The target is a bacterial DUF5680 domain-containing protein, and the sequence used here may be just one domain of it. The binder is a nanobody of 114 residues.

Target sequence: MLDTVILNDFIVEAKAATYVGGGVSRPPCRPGAHDIGYERGDWSYLDSYFGGTDFAGQEVIWFAGEPVWAMNYFGRVVASDLIDGRAAGTVIKAALSAMYREGRFLGGIEFDHPFGRYVDRSEGGCEGFSGQECIMVEERKAYVLDYRGGLVIPDVRPGGRRDQPLIRMPAPFPRLRGEGDGRAPSVPHLPLAGQVPSPRLRGEG

Starting nanobody: QVQLVESGGGLVQAGGSLRLSCAASGSISSARAVGWYRQAPGKQRELVAAISRKGTLYYADSVKGRFTLSRDNAKNTVYLQMNSLKPEDTAVYYCNVFKREFYWGQGTQVTVSS

Predicted structure:
């Protein structure tokens, strides 16, 4: 019975507070990760990522101690002669600041910046979504980040009402998780919000 | 390599104005972008203003309407006109030129007193 409108509002609030508002670094829960958190009442948020020029990370939201939403992402500088990770982070922060003033994190945006043109496109809503953000420099894709996320559906315990098998599967079974359940109501979407720039921007060396 | 020398910083009363200059050792007309960053004590360095070769402008929300970025390609110089200065504008200001790489100046201190 998670209210997905309230979830969307918390996602935007958390992303604005952590990325645009400067975020609060935490001791990492995984060796070598960079963790940034945000909490309000029963809601908590974590953005945890690895890497330098390339980023791999996850955002997770808990309600009352239970994980309810997650998003995975992987980003890369694909033309380092055109942009580096610091410049990419600057463009992304500017674009996300504009998007958050509109109260959203999904639905795509194009944003012109002196270091490049930010482009984001997404499909789906807060319940289940995917998309890609990129930075175009001189009409070439110089940075790209792929993301995918949605609601976290817990396993059914013995005596539950679900017939689905408990399978820990790699990516080939996303349809089994969503296709048979009907659990993930569509909600107003918000675009992917800013990943914290890589350690290369903050502590390269 | 491009060398950048900032000047024009100093101490100014709130509400006052300063003009920062950044002299570049090489042509800035070929730069993809030029601009200014600032770093206040205990804060991360932030982008204040930038302009691309094609004329795309960016200003941070905190300075929009008060600061004006300009360039003089003939003099290889980038300017930042800072008006209506506030104490929160106190920082070291760095010139930045983006060609194939990012080039930085040494910084110039701006201090705005109440």
């Amino acid at each position: 019975m998670l209210d997905t409108v309230i979830l969307n509002d918390f996602i935007v609030e958390a992303k604005a507070a952590t990325y645009v508002g400067g975020g609060v670094s935490r001791p990492p829960c995984r060796p070598g990760a960079h963790d940034i958190g945000y909490e309000r009442g029963d809601w908590s948020y974590l953005d945890s990522y690895f890497g330098g020029t390339d980023f791999a990370g996850q955002e997770v939201i808990w309600f009352a101690g239970e994980p309810v939403w997650a998003m995975n992402y992987f980003g890369r500088v694909v033309a380092s002669d055109l942009i580096d990770g610091r410049a990419a982070g600057t463009v992304i922060k500017a674009a996300l600041s504009a998007m958050y003033r509109e109260g959203r994190f999904l639905g795509g945006i194009e944003f012109d910046h002196p270091f490049g043109r930010y482009v984001d496109r997404s499909e789906g809503g807060c319940e289940g979504f995917s998309g890609q953000e990129c930075i175009m420099v001189e009409e070439r894709k110089a940075y790209v980040l792929d993301y995918r996320g949605g609601l976290v559906i817990p396993d059914v315990r013995p005596g539950g009402r679900r017939d689905q098998p408990l399978i820990r599967m790699p990516a080939p079974f996303p349809r089994l998780r969503g296709e048979g359940d009907g659990r993930a109501p569509s909600v107003p979407h918000l675009p992917l919000a800013g990943q914290v720039p890589s350690p290369r921007l903050r502590g390269e060396g | 390599q491009v060398q950048l020398v900032e000047s024009g910083g100093g101490l100014v009363q709130a509400g006052g104005s300063l003009r920062l200059s950044c002299a570049a050792s090489g042509s800035i007309s070929s730069a993809r972008a030029v601009g200014w960053y600032r770093q206040a004590p205990g804060k991360q360095r932030e982008l204040v203003a930038a302009i691309s070769r094609k004329g795309t402008l960016y200003y941070a929300d905190s300075v929009k309407g008060r600061f004006t970025l300009s360039r003089d390609n003939a003099k290889n110089t980038v300017y930042l006109q800072m008006n209506s200065l506030k104490p929160e504008d106190t920082a070291v200001y760095y010139c930045n030129v983006f060609k194939r790489e990012f080039y930085w100046g040494q910084g110039t201190q701006v201090t705005v007193s109440s």

Residues are numbered sequentially along each chain, not by an antibody scheme. The site on the target combines a helical face (Ala87, Thr90, Ala94, Arg101), a strand running into a loop (Phe111 to Phe115), and loop residues such as Leu82, Asp84 and Glu138. Every structure and effect described here is a computer prediction, and none has been measured. Each step is compared with the parent sequence, the best design up to that point.

## Step 1: F98K

The binder's Phe98, in CDR3, rests against target Ile83 and Phe115. Replacing it with lysine is predicted to weaken binding sharply. The variant cannot be placed reliably on the target, so its contacts are unknown. A flexible, charged chain is probably a poor substitute for a ring lying between two hydrophobic residues.

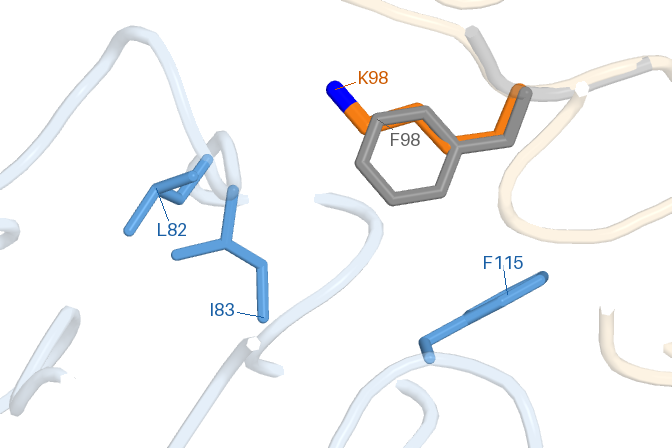
F98K, overlaid on the parent's pose, is shown near target Leu82, Ile83 and Phe115, with the old side chain gray, the new one orange and target residues blue. Dashes in these pictures mark polar contacts in a single prediction; the text counts only contacts that most of the models share.

## Step 2: S52F, Y58H and F102I

In the binder's CDR2, Ser52 touches target Pro114, while Tyr58 covers Ala94, His113 and Pro114. Phe102, in CDR3, meets target Ala87 and Phe115. Together, the three substitutions are predicted to destabilize the complex severely, and no dependable binding mode emerges. Crowding at 52 or the loss of either large ring could be responsible, but this step cannot separate them.

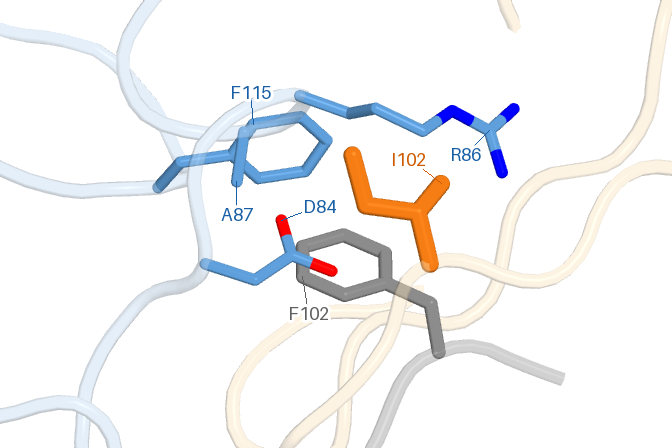
F102I is shown with target Asp84, Arg86, Ala87 and Phe115.

## Step 3: A33I

The methyl group of binder Ala33, in CDR1, sits against target Pro114 and Phe115. With isoleucine here, predicted binding is much weaker, and the nanobody's position becomes uncertain. The chemistry is still nonpolar, so size is the likelier problem: three extra carbons may be more than this space holds.

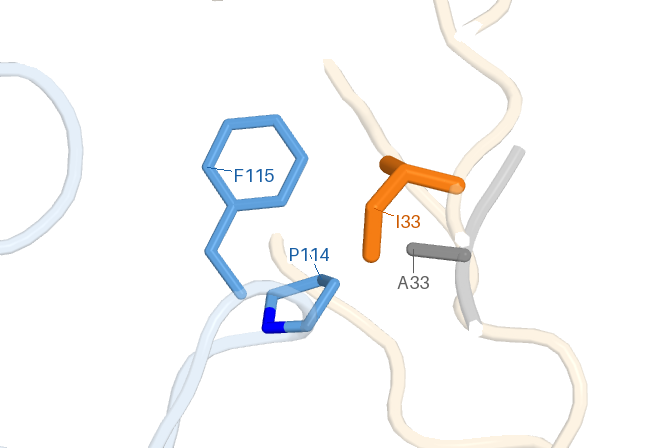
A33I is shown beside target Pro114 and Phe115.

## Step 4: F98T

Threonine now replaces binder Phe98, the ring that contacts target Ile83 and Phe115. The predicted result is a greatly destabilized complex, with no trustworthy arrangement to inspect. Since threonine is uncharged, lysine's charge is unlikely to be the whole explanation for step 1. Both substitutions remove a broad hydrophobic surface.

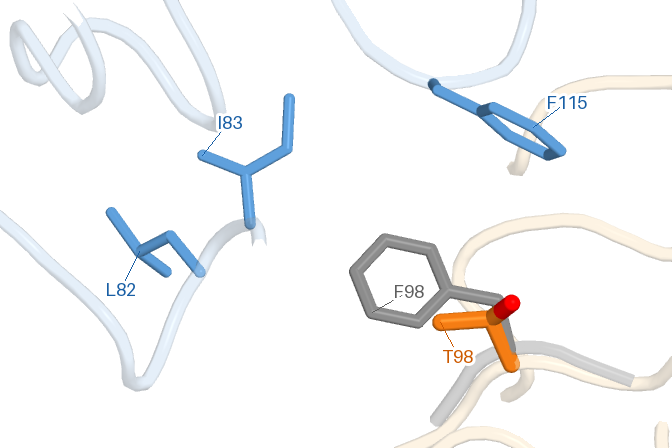
F98T is superimposed on the parent's pose near target Leu82, Ile83 and Phe115.

## Step 5: I51F

Binder Ile51, in CDR2, only grazes target Pro114. Phenylalanine in its place is predicted to weaken binding, and the model no longer settles on a clear placement. So marginal a contact does not explain the loss. This position usually faces into a nanobody's own fold, where a larger ring might disturb CDR2.

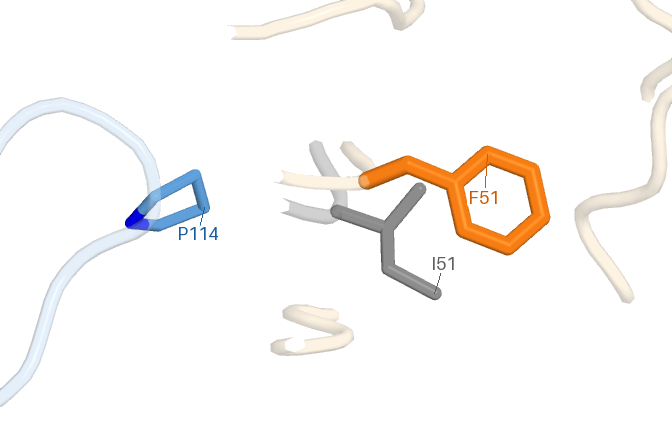
I51F is shown with target Pro114.

## Step 6: T56I

Binder Thr56, in CDR2, lies along target Asp112 and His113. The change to isoleucine is predicted to strengthen binding. Ile56 keeps both contacts and also reaches Pro114. It branches close to the backbone as threonine does, but is longer and has no hydroxyl, which probably lets it cover more of the proline's nonpolar ring. T56I joins the parent sequence.

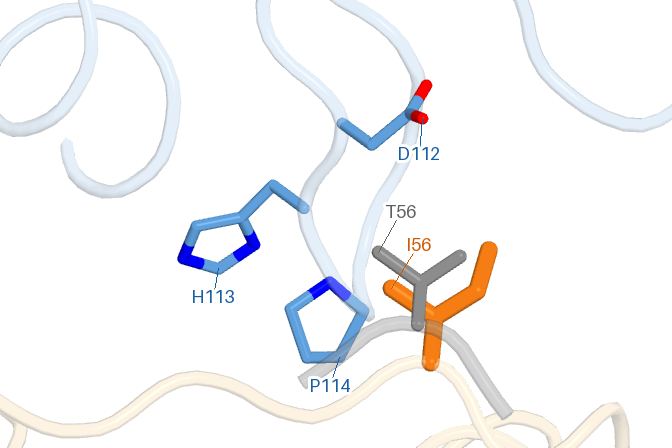
T56I is shown against target Asp112, His113 and Pro114.

## Step 7: F98K

This substitution is now made in the parent carrying Ile56, where binder Phe98 contacts target Ala87 and Phe115. Lysine is again predicted to weaken binding. This time its position can be modelled, and it merely brushes target Leu82, Ala87 and Phe115. That supports the idea that a thin chain cannot replace the ring's packing.

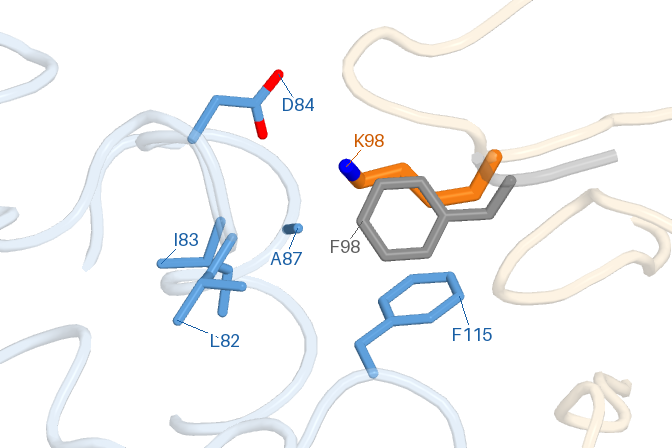
F98K is shown among target Leu82, Ile83, Asp84, Ala87 and Phe115.

## Step 8: K99Y

Binder Lys99, in CDR3, makes no consistent contact with the target. Exchanging it for tyrosine leaves predicted binding essentially unchanged. Tyr99 finds no lasting partner either, which suggests that an aromatic ring adds little without a surface to lie on. The parent keeps Lys99.

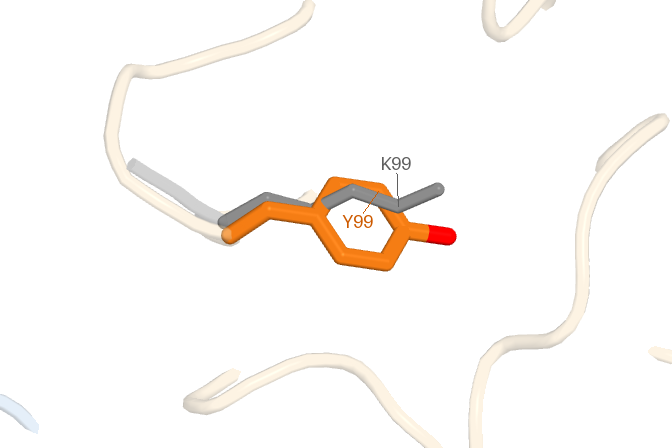
K99Y is shown with no target residue close enough to be drawn.

## Step 9: R32E, A50I and Y58G

Binder Arg32, in CDR1, leans on target Leu82 and hydrogen-bonds to its backbone. In CDR2, Ala50 touches target Pro114, and Tyr58 now spans Ala94, Phe111, His113 and Pro114. This combination is predicted to destabilize the complex greatly, leaving no credible docked structure. Glutamate cannot donate a hydrogen bond as arginine does, isoleucine may crowd the proline, and glycine removes a whole ring. Any of these could contribute.

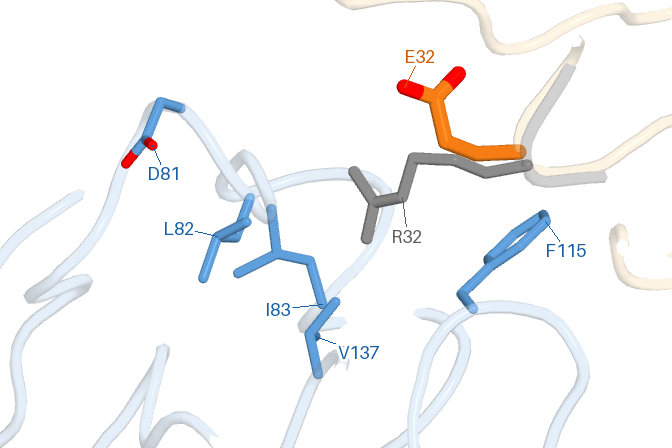
R32E is laid over the parent's pose near target Asp81, Leu82, Ile83, Phe115 and Val137.

## Step 10: R53H, Y58V and F102L

Binder Arg53, in CDR2, forms a salt bridge with target Glu138. Tyr58 covers its patch around target His113, and Phe102 meets target Arg86, Ala87 and Phe115. Making all three substitutions is predicted to weaken binding drastically, and the interface is too uncertain to read. A shorter, mostly neutral histidine would struggle to keep the salt bridge, and two aromatic rings disappear with it, so no single cause can be assigned.

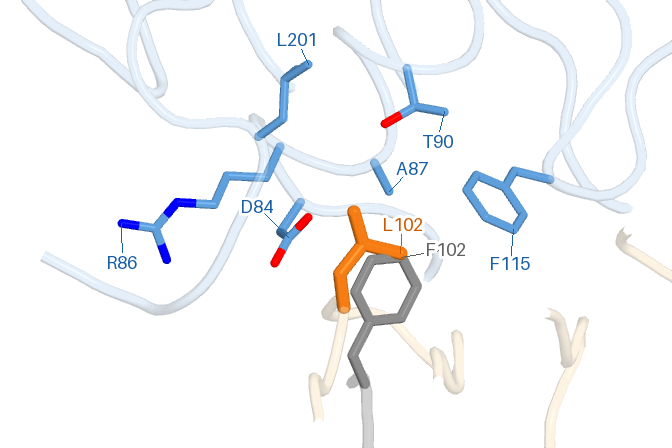
F102L is shown with target residues including Arg86, Ala87, Thr90 and Phe115.

## Step 11: Y58T

Here binder Tyr58 changes alone, from its place against target Ala94, Phe111, His113 and Pro114. Threonine is predicted to leave the complex far less stable, and no well-defined binding mode remains. It keeps a hydroxyl but is probably too short to bridge the target's helix and strand. Shrinking this residue may therefore also have contributed in steps 2, 9 and 10.

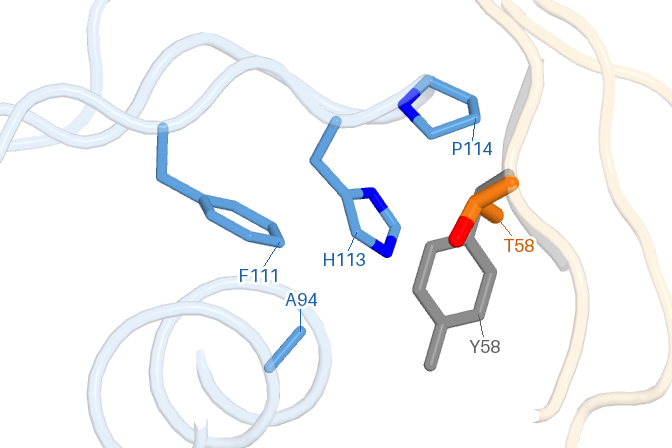
Y58T is shown with target Ala94, Phe111, His113 and Pro114.

## Step 12: S29A, A33V and Y58W

Binder Ser29, in CDR1, has no regular partner on the target. Ala33 adjoins target Pro114 and Phe115, and Tyr58 lies over Ala94, Phe111, His113 and Pro114. The three substitutions together are predicted to strengthen binding greatly.

Ala29 stays off the interface, Val33 and Trp58 keep their predecessors' partners, and binder Phe102 gains a contact with target Asp84. The larger side chains plausibly fill the same spaces more completely, with valine stopping short of isoleucine's bulk in step 3. No substitution can be credited alone, and all three enter the parent sequence.

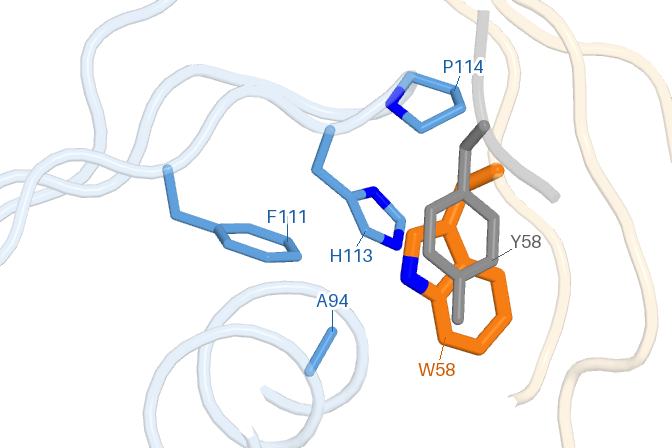
Y58W is shown against target Ala94, Phe111, His113 and Pro114.

## Step 13: V33A, I56V and W58Y

Binder Val33 contacts target Pro114 and Phe115, Ile56 runs along Asp112 to Pro114, and Trp58 covers Ala94, Phe111, His113 and Pro114. Making each smaller is predicted to destabilize the complex. All three replacements touch the same target residues as before, so the identity of the partners does not explain the difference. A looser fit is a reasonable inference, though the share of each position is unknown.

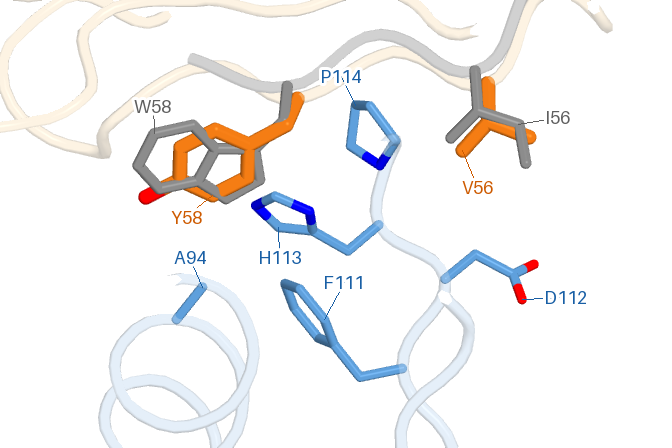
W58Y and I56V are shown with target Ala94 and Phe111 through Pro114.

## Step 14: N96K

Binder Asn96, at the base of CDR3, makes only a glancing contact with target Phe115. With lysine here, binding is predicted to weaken substantially. Lys96 forms a salt bridge with target Asp84, but binder Phe98 loses target Phe115 and binder Phe102 loses target Arg86. The long, charged chain seems to disrupt neighbouring packing that is worth more than the new ion pair.

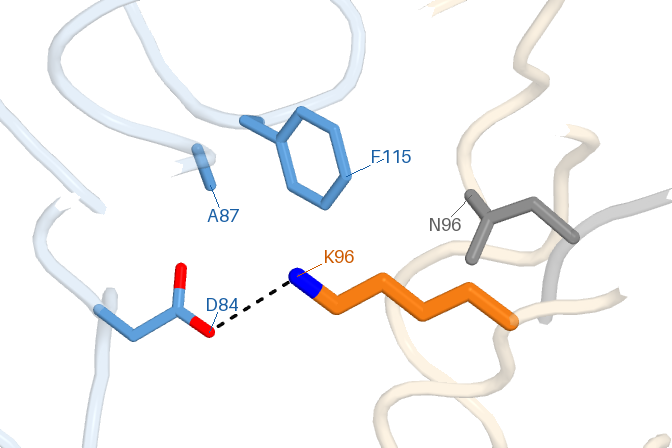
N96K is shown near target Asp84, Ala87 and Phe115.

## Step 15: V33A, E101R and F102M

Binder Val33 sits against target Pro114 and Phe115. In CDR3, Glu101 has no persistent target contact, while Phe102 touches Asp84, Arg86, Ala87 and Phe115. The predicted effect of these substitutions is a less stable complex.

Ala33 keeps its partners, but Met102 loses target Asp84, which the binder's new Arg101 only skims. Elsewhere, binder Arg32 gains a salt bridge to target Glu138, Tyr37 a hydrogen bond to target Thr90, and Leu47 a contact with target Phe115. These gains apparently do not compensate, perhaps because of reduced packing at 33, 102 or both.

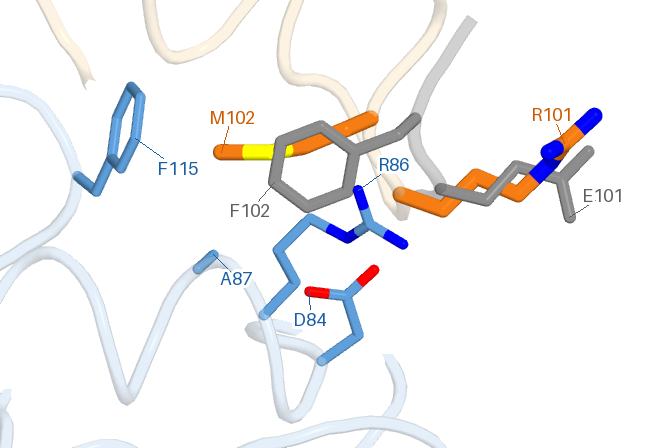
F102M and E101R are shown with target Asp84, Arg86, Ala87 and Phe115.

## The final design

The best design comes from step 12 and carries S29A, A33V, T56I and Y58W. It is predicted to bind much more strongly than the starting nanobody, although its modelled interface is only moderately certain.

Final nanobody: QVQLVESGGGLVQAGGSLRLSCAASGSIASARVVGWYRQAPGKQRELVAAISRKGILWYADSVKGRFTLSRDNAKNTVYLQMNSLKPEDTAVYYCNVFKREFYWGQGTQVTVSS

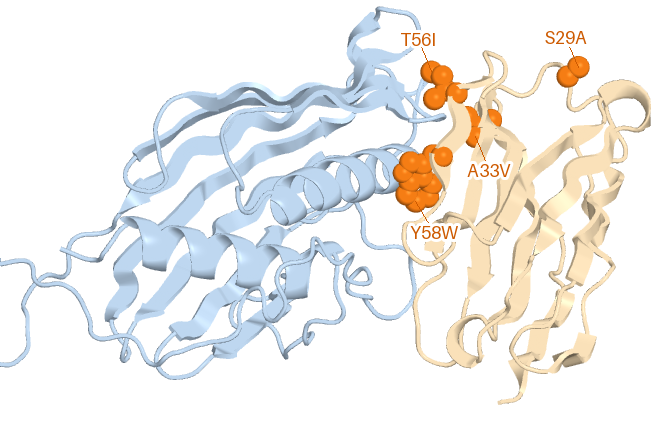
The final complex is shown with the target pale blue, the binder pale orange and the side chains that differ from the start as orange spheres.

## What this target wants from a binder

The predictions favor close, mostly nonpolar packing around target Pro114 and Phe115. Binder position 58 suits a large aromatic, with tryptophan in the best design. Position 56 prefers isoleucine to threonine, position 33 accommodates alanine or valine, and position 98 favors phenylalanine over lysine or threonine.

The best design also retains Phe102 and small residues at 50 and 52, along with Arg32 at the backbone of target Leu82 and Arg53 paired with target Glu138. These are changed only in combinations, so their individual importance is less certain. The salt bridge from binder Asp61 to target Arg101 is untested.

The predictions argue against shrinking the rings at 58 and 98, against isoleucine at 33 or phenylalanine at 51, and against gaining a salt bridge at 96 at the expense of the aromatic contacts around it.